The target is an archaeal protein of the ribosomal L7Ae/L30e/S12e/Gadd45 family.

Target sequence: MAKAQDKTVKDIKALLEKKKILIGTKTTLKALRAGKLAKAFLAINCSEATKEDLRHYTTGSSVEVVQTHLNSEELGVVCKKSFTVSLLGVLK

Starting minibinder sequence: SRHEWRRAVRQLRRDRRRVRRLFRERGVDVDAVEELFKAVVEEGRADEDLAQEIDEVGERYPDDEELRRAIKAFNEGQRVVHRAQ

Structure prediction before any mutation:
């Protein structure tokens, strides 16, 4: 549990440094609909509506959807944001 | 508690005034700030997308420490209000 959480955090931080990460639900879903998204990370308390949108737009695609073990406050801290983060995207 | 909520809202009103002023000085639309304030205070609703939109203004002016601090304070303040309800 702790090791998996550490790896996820390291991966997200590395992606933030490379500027390949999108922060926030609206921005991530927009990139997904445009076919620009490679991967998404979800907080454990991500809404069911957002999960349904992800399923809808990822059906038949190669986009990887990763359910994290972090809540939205923890993801916000990892992303160095002053607000909660429920969804992150990774650009192709 | 209710007194903690009231204190947080008073502080958030001050933070909103400061962010609005700084946005207007830079020709930035204040709608996201107003909408997020209403969502949190009047509706008891968090809105991460509005908070992100406001934060992105600070990224446009990375050397503007006053603006970045004001945005951070506002975004932290709305979280405090939301948690206190």
């Amino acid at each position: 549990m702790a090791k998996a959480q550490d790896k996820t955090v390291k991966d997200i931080k590395a992606l933030l440094e490379k500027k390949k990460i999108l922060i926030g639900t609206k921005t991530t879903l927009k990139a997904l609909r445009a076919g620009k998204l490679a991967k998404a990370f979800l907080a454990i308390n991500c809404s069911e509506a957002t999960k349904e949108d992800l399923r809808h737009y990822t059906t038949g695609s190669s986009v990887e959807v990763v359910q994290t073990h972090l809540n939205s406050e923890e993801l916000g801290v990892v992303c160095k944001k002053s607000f909660t983060v429920s969804l992150l995207g990774v650009l192709k | 508690s209710r007194h903690e909520w009231r204190r947080a809202v008073r502080q958030l009103r001050r933070d909103r005034r400061r962010v609005r002023r700084l946005f207007r000085e830079r020709g930035v639309d204040v709608d996201a700030v107003e909408e997020l304030f209403k969502a949190v205070v009047e509706e008891g609703r968090a809105d991460e997308d509005l908070a992100q939109e406001i934060d992105e203004v600070g990224e446009r002016y990375p050397d503007d420490e006053e603006l970045r601090r004001a945005i951070k304070a506002f975004n932290e303040g709305q979280r405090v209000v939301h948690r206190a309800q």

All structures and binding effects described here were computed rather than measured, and they may be mistaken.

The first mutant, D29S, was predicted to be neutral relative to the starting binder, which served as the template. Binder Asp29 lay in a loop with no persistent contact to the target, and the uncharged serine made none either. The template was left unchanged.

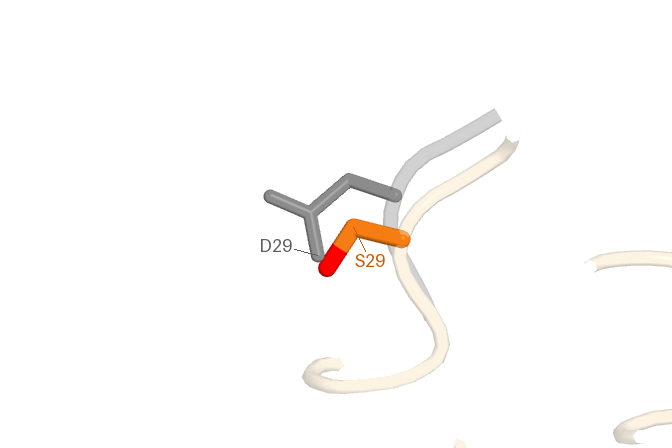
The D29S site, with no target residue near enough to draw; close-ups show the old side chain in gray, the new one in orange and target residues in blue. Each close-up shows one of several predicted models, with close polar atoms joined by dashes; a bond that most other predictions lack is treated as absent in the text.

E48L + N75D was predicted to be strongly deleterious. In the template, Glu48 on helix 3 hydrogen-bonded to target Thr84 and Ser86, including the Ser86 backbone, and lay against both residues and Val85. Binder Asn75, on helix 4, rested on target Ser82. Leucine cannot form side-chain hydrogen bonds, and aspartate introduced a charge at the interface. Either could have been responsible, and the mutant could not be placed reliably on the target.

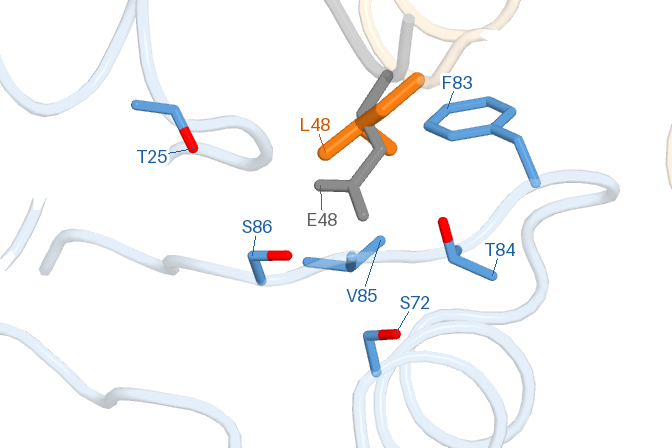
E48L overlaid on the template's pose, with target Thr25, Ser72 and Phe83 through Ser86.

V80A was predicted to be tolerated, with no real gain or loss. Neither valine nor alanine at this helix 4 position engaged the target. Elsewhere, binder Asp49 lost its hydrogen bond to the backbone of target Thr25, apparently at little cost. The template kept its valine.

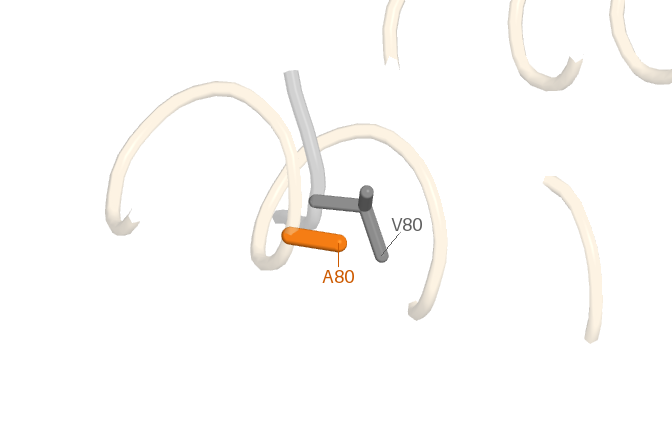
The V80A site, with no target residue close enough to be shown.

D49Y was predicted to weaken binding greatly. Binder Asp49, on helix 3, had hydrogen-bonded to the backbone of target Thr25 and Lys26 and nestled against Lys26. These residues begin a target helix, where exposed backbone NH groups typically welcome a carboxylate. Tyrosine probably could not reproduce that pairing, and the model found no convincing bound arrangement.

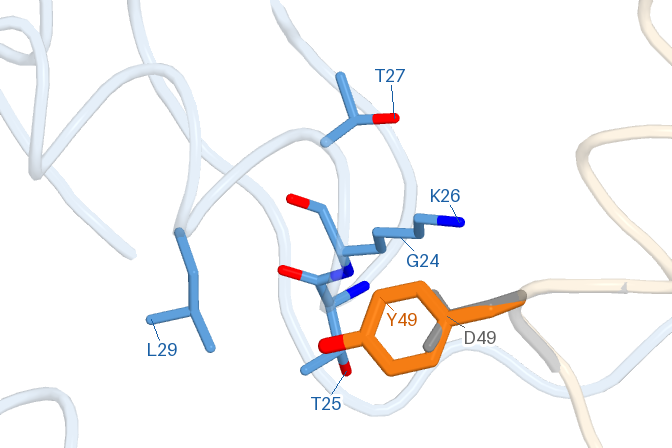
D49Y superimposed on the template's pose, beside target Gly24 through Thr27 and Leu29.

The double mutant D55E + E76P was inferior by the score. Binder Asp55, on helix 3, had formed a salt bridge with target Lys81 and lain against Phe83, while binder Glu76 had contacted target Ser82. Glutamate kept the charge at position 55 but moved it outward, and proline may have distorted helix 4. The mutant's placement was uncertain, and the two effects could not be separated.

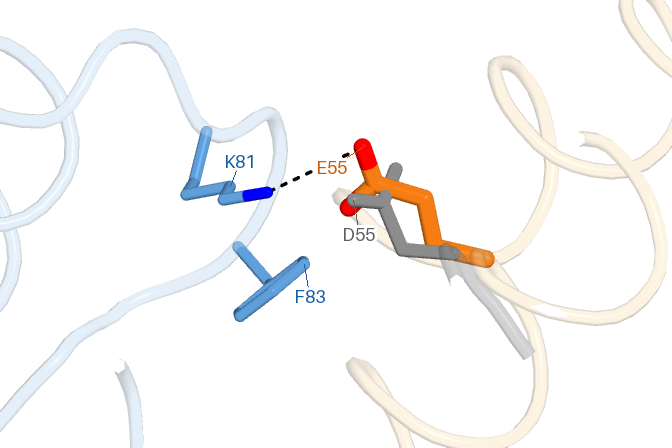
D55E with target Lys81 and Phe83.

E48T + Q78V was predicted to be highly damaging. Threonine is probably too short to reach target Thr84 and Ser86 as binder Glu48 had done, and both new residues are β-branched, a shape that helices disfavor. Binder Gln78, on helix 4, had only grazed target Phe83. That made position 48 the likelier cause, although no dependable complex emerged to confirm it.

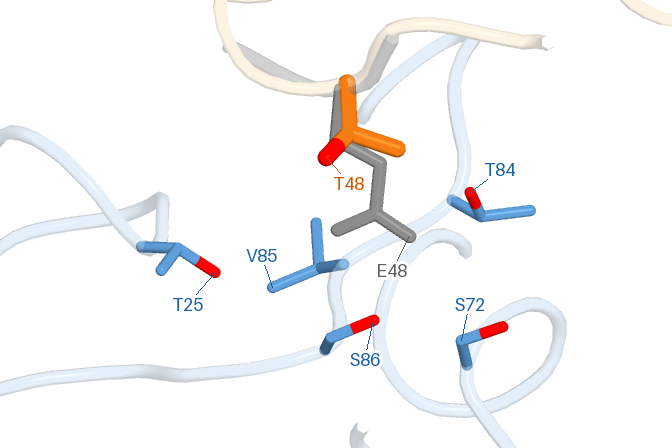
E48T overlaid on the template's pose, with target Thr25, Ser72, Thr84, Val85 and Ser86.

A large predicted weakening of binding followed from D49S, which also left the binding mode unresolved. Serine is small and polar, so the similar result with tyrosine was unlikely to reflect bulk alone. Both mutations removed the carboxylate that had met the backbone of target Thr25 and Lys26, and a hydroxyl appeared to be no substitute.

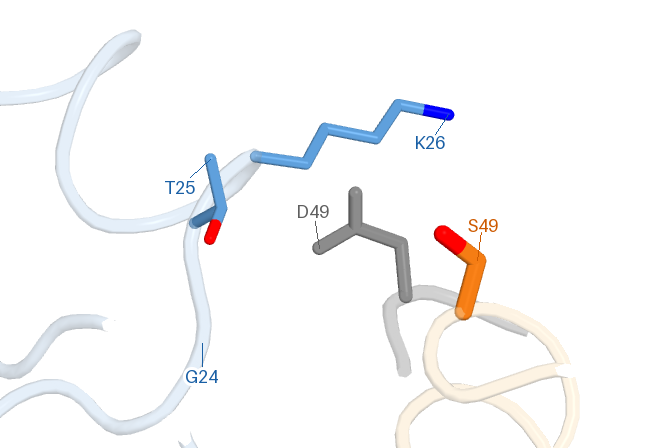
D49S superimposed on the template's pose, next to target Gly24, Thr25 and Lys26.

D49G + N75H was far inferior by the score. Glycine left no side chain to meet target Thr25 and Lys26, and histidine put a ring where binder Asn75 had touched target Ser82. The mutant had no well-defined position on the target. Losing Asp49 could have been enough, given the single mutants, so little could be concluded about histidine.

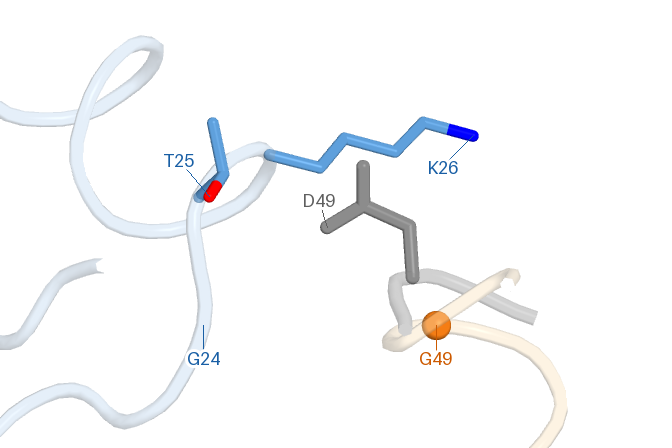
D49G with target Gly24, Thr25 and Lys26.

D63K + R79I was predicted to be beneficial and became the new template. Binder position 63, in a loop, made no lasting target contact as either aspartate or lysine. On helix 4, Arg79 had formed a salt bridge with target Glu73 and leaned on Phe83. Isoleucine gave up the salt bridge but kept the contact with the ring. A compact hydrocarbon side chain may have suited that aromatic surface better, though the charge reversal at position 63 could also have contributed. In this template, binder Asn75 lay against target Phe83 rather than Ser82.

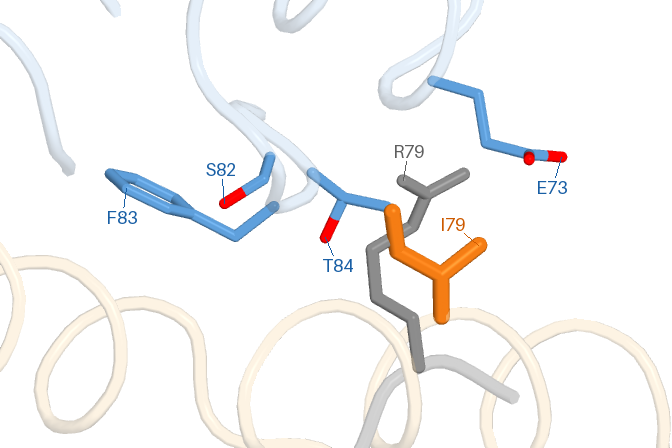
R79I with target Glu73, Ser82, Phe83 and Thr84.

E59M + R83Y was predicted to weaken binding. Binder Glu59, on helix 3, had been paired with target Lys81, and binder Arg83, on helix 4, with target Glu73. Methionine only brushed the lysine, tyrosine made no sustained contact, and binder Asn75 shifted from target Phe83 back to Ser82. Giving up these salt bridges with little in return plausibly explained the decline, but their separate worth was unknown.

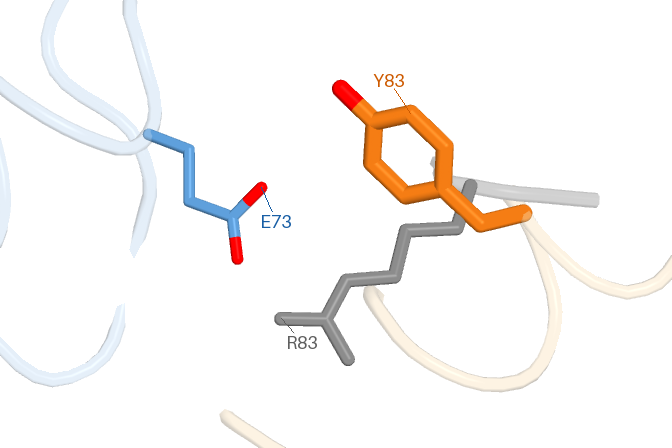
R83Y with target Glu73.

E48D + E53V was predicted to be severely deleterious, and no trustworthy complex was obtained. Aspartate preserved the charge of binder Glu48 but was a methylene shorter, perhaps too short for the hydrogen bonds to target Thr84 and Ser86. Binder Glu53 had made only glancing contact with target Lys26, yet valine removed a negative charge near that lysine and may have destabilized helix 3. The result therefore suggested, without proving, that length mattered at position 48.

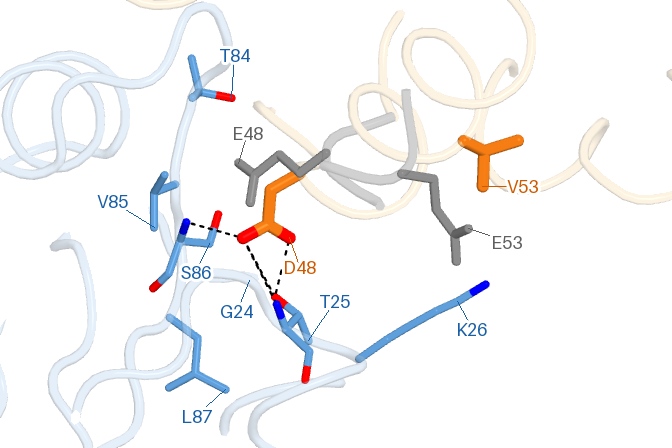
E48D + E53V with target Gly24 through Lys26 and Thr84 through Leu87.

Q52M + D55M proved far inferior by the score. Binder Gln52 and Asp55, a turn apart on helix 3, had both bordered target Phe83, and Asp55 had also paired with target Lys81. Methionine often sits well against an aromatic ring, but it cannot form a salt bridge, and this mutant could not be docked with any certainty. The helix 3 side of Phe83 may have needed at least one of its polar neighbors.

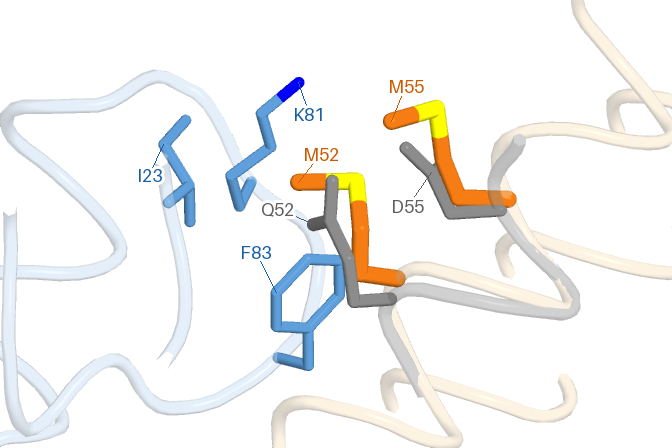
Q52M + D55M with target Ile23, Lys81 and Phe83.

A steep drop in predicted binding accompanied E42S + N75L. Binder Glu42, on helix 2, had no regular contact with the target, whereas Asn75 adjoined target Phe83. This cast suspicion on the leucine, which may have fitted less well than the small amide. However, the bound geometry was ambiguous, and an indirect effect of the serine could not be excluded.

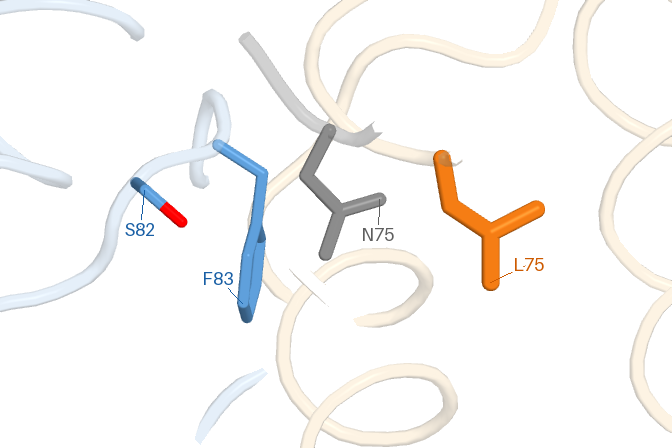
N75L overlaid on the template's pose, with target Ser82 and Phe83.

E59Q + I79F was predicted to be damaging. Phenylalanine at binder position 79 spread across target Ser82, Phe83 and Thr84, where isoleucine had met only Phe83. Meanwhile, glutamine at position 59 lost the salt bridge to target Lys81, and binder Asn75 lost touch with target Phe83. The broader contact thus brought no net gain. The ring may have crowded its neighbor, or the missing charge may have dominated, as it might have in the mutant containing E59M.

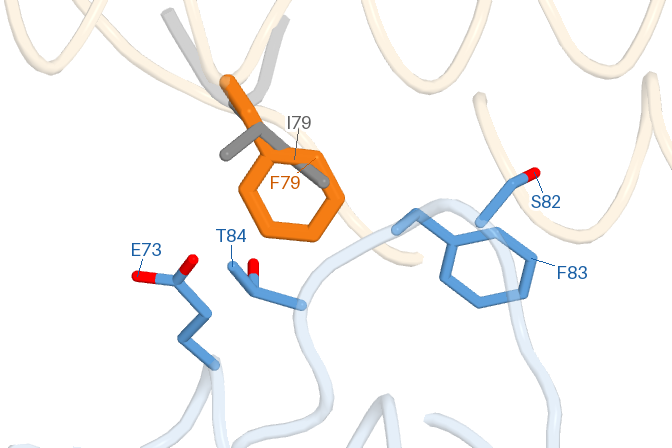
I79F with target Glu73, Ser82, Phe83 and Thr84.

The single mutation E48G was predicted to be deleterious. Glycine made a backbone hydrogen bond to target Thr84, but the glutamate's side-chain bonds and its contacts with target Val85 and Ser86 were gone. Binder Asp55 also lost its salt bridge to target Lys81, and binder Asn75 parted from target Phe83. This mutant isolated the value of Glu48, which seemed to help seat the rest of the interface. The penalty was nevertheless milder than in the double mutants carrying leucine, threonine or aspartate here.

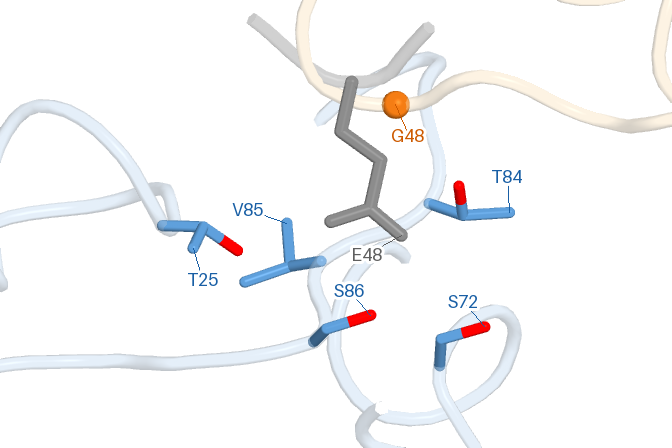
E48G with target Thr25, Ser72, Thr84, Val85 and Ser86.

E48L + N75D, now made in the template containing Lys63 and Ile79, was again predicted to be very damaging. As before, leucine could not supply the hydrogen bonds to target Thr84 and Ser86, and aspartate replaced a neutral amide, this time one next to target Phe83. The binder's placement was once more unreliable, so the improved template had not rescued the pair.

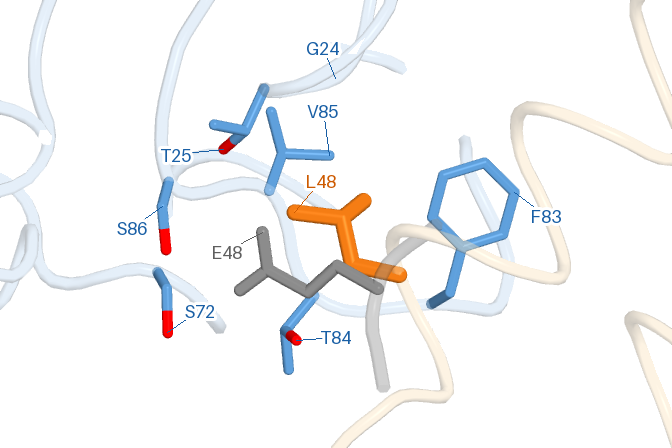
E48L with target Gly24, Thr25, Ser72 and Phe83 through Ser86.

E76Y was predicted to strengthen binding and was carried forward into the template. Like the glutamate before it, the tyrosine on helix 4 only skimmed target Ser82. The new contacts arose a turn away, where binder Lys72 settled against Ser82 and hydrogen-bonded to it through its own backbone. The benefit therefore appeared indirect, perhaps because exchanging the acid for an aromatic ring let this stretch of helix sit closer to the target loop.

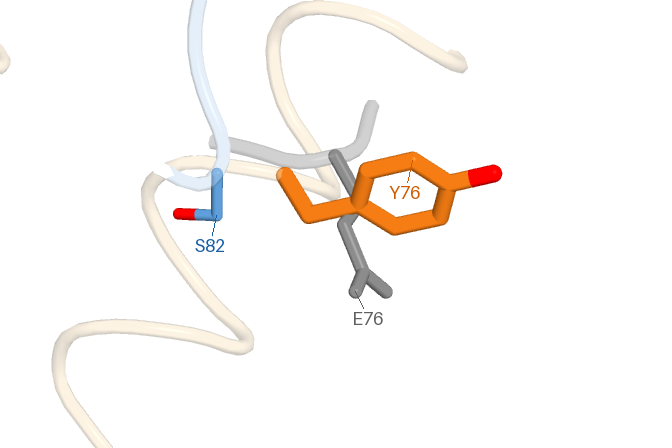
E76Y with target Ser82.

A46L was predicted to be neutral and was not retained. Alanine in this binder loop had stood clear of the target, and leucine made only marginal contact with target Thr84. Elsewhere, binder Gln52 gained a hydrogen bond to the backbone of target Ile23 but stopped resting against that residue. Binder Asn75 gained contact with target Ser82, and binder Tyr76 formed a backbone-to-backbone hydrogen bond with it, while binder Asp49 lost its hold on target Thr25. These gains and losses seemingly canceled.

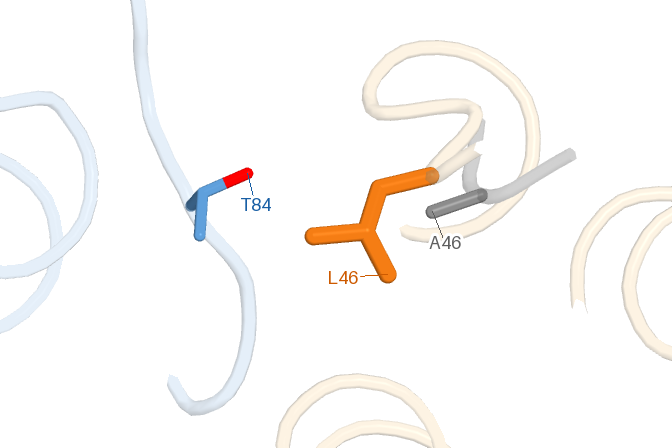
A46L with target Thr84.

E4R + R60K was superior by the score and was adopted. Neither position 4, on binder helix 1, nor position 60, on helix 3, was in steady contact with the target before or after mutation. The first change reversed a charge and the second conserved one. The contacts did not explain the gain, and neither mutation could be credited alone.

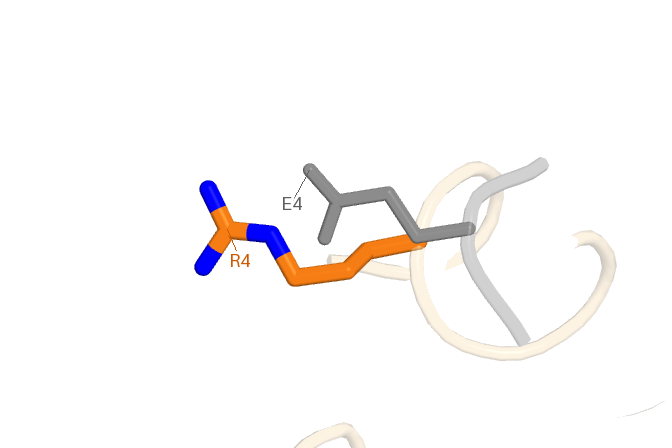
The E4R site, with no target residue within drawing range.

This last template, E4R + R60K + D63K + E76Y + R79I, was the best design overall. It was far superior to the starting binder by the score, and its interface was modelled with confidence.

Final minibinder sequence: SRHRWRRAVRQLRRDRRRVRRLFRERGVDVDAVEELFKAVVEEGRADEDLAQEIDEVGEKYPKDEELRRAIKAFNYGQIVVHRAQ

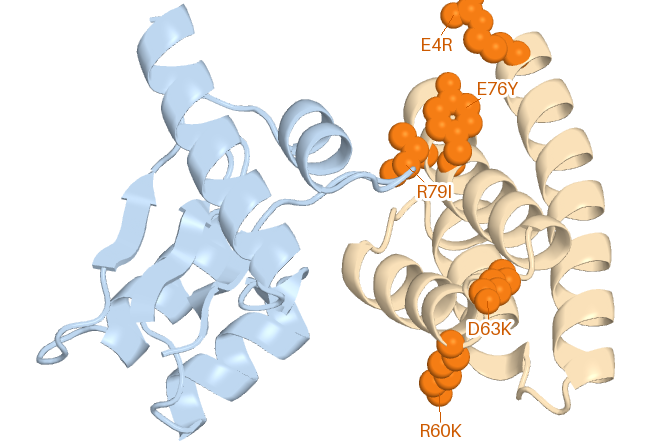
The final complex, with the target in pale blue, the binder in pale orange and the side chains that differ from the start as orange spheres.

The predictions favored a binder anchored by neighboring acids on helix 3: a glutamate at position 48, long enough to hydrogen-bond to target Thr84 and Ser86, and an aspartate at position 49, facing the backbone of target Thr25 and Lys26. Every mutant that altered either was inferior. Target Phe83 formed the nonpolar center of the site, surrounded by binder Ala51, Gln52, Asp55, Asn75 and Ile79, with Gln52 also covering target Ile23. Around this center, the preferred design paired binder Asp55 and Glu59 with target Lys81, and binder Arg83 with target Glu73. Tyrosine at position 76 was favored, apparently by helping binder Lys72 engage target Ser82; in the final model, that lysine also bonded to the backbone of target Lys80.

The predictions argued chiefly against replacing the anchoring acids. On the less direct evidence of double mutants, they also disfavored removing the charges at positions 55, 59 and 83, replacing Asn75, and putting proline into helix 4. Around target Phe83, they favored a compact isoleucine among small or polar neighbors, and no mutant that added methionine, leucine or phenylalanine there was predicted to bind better.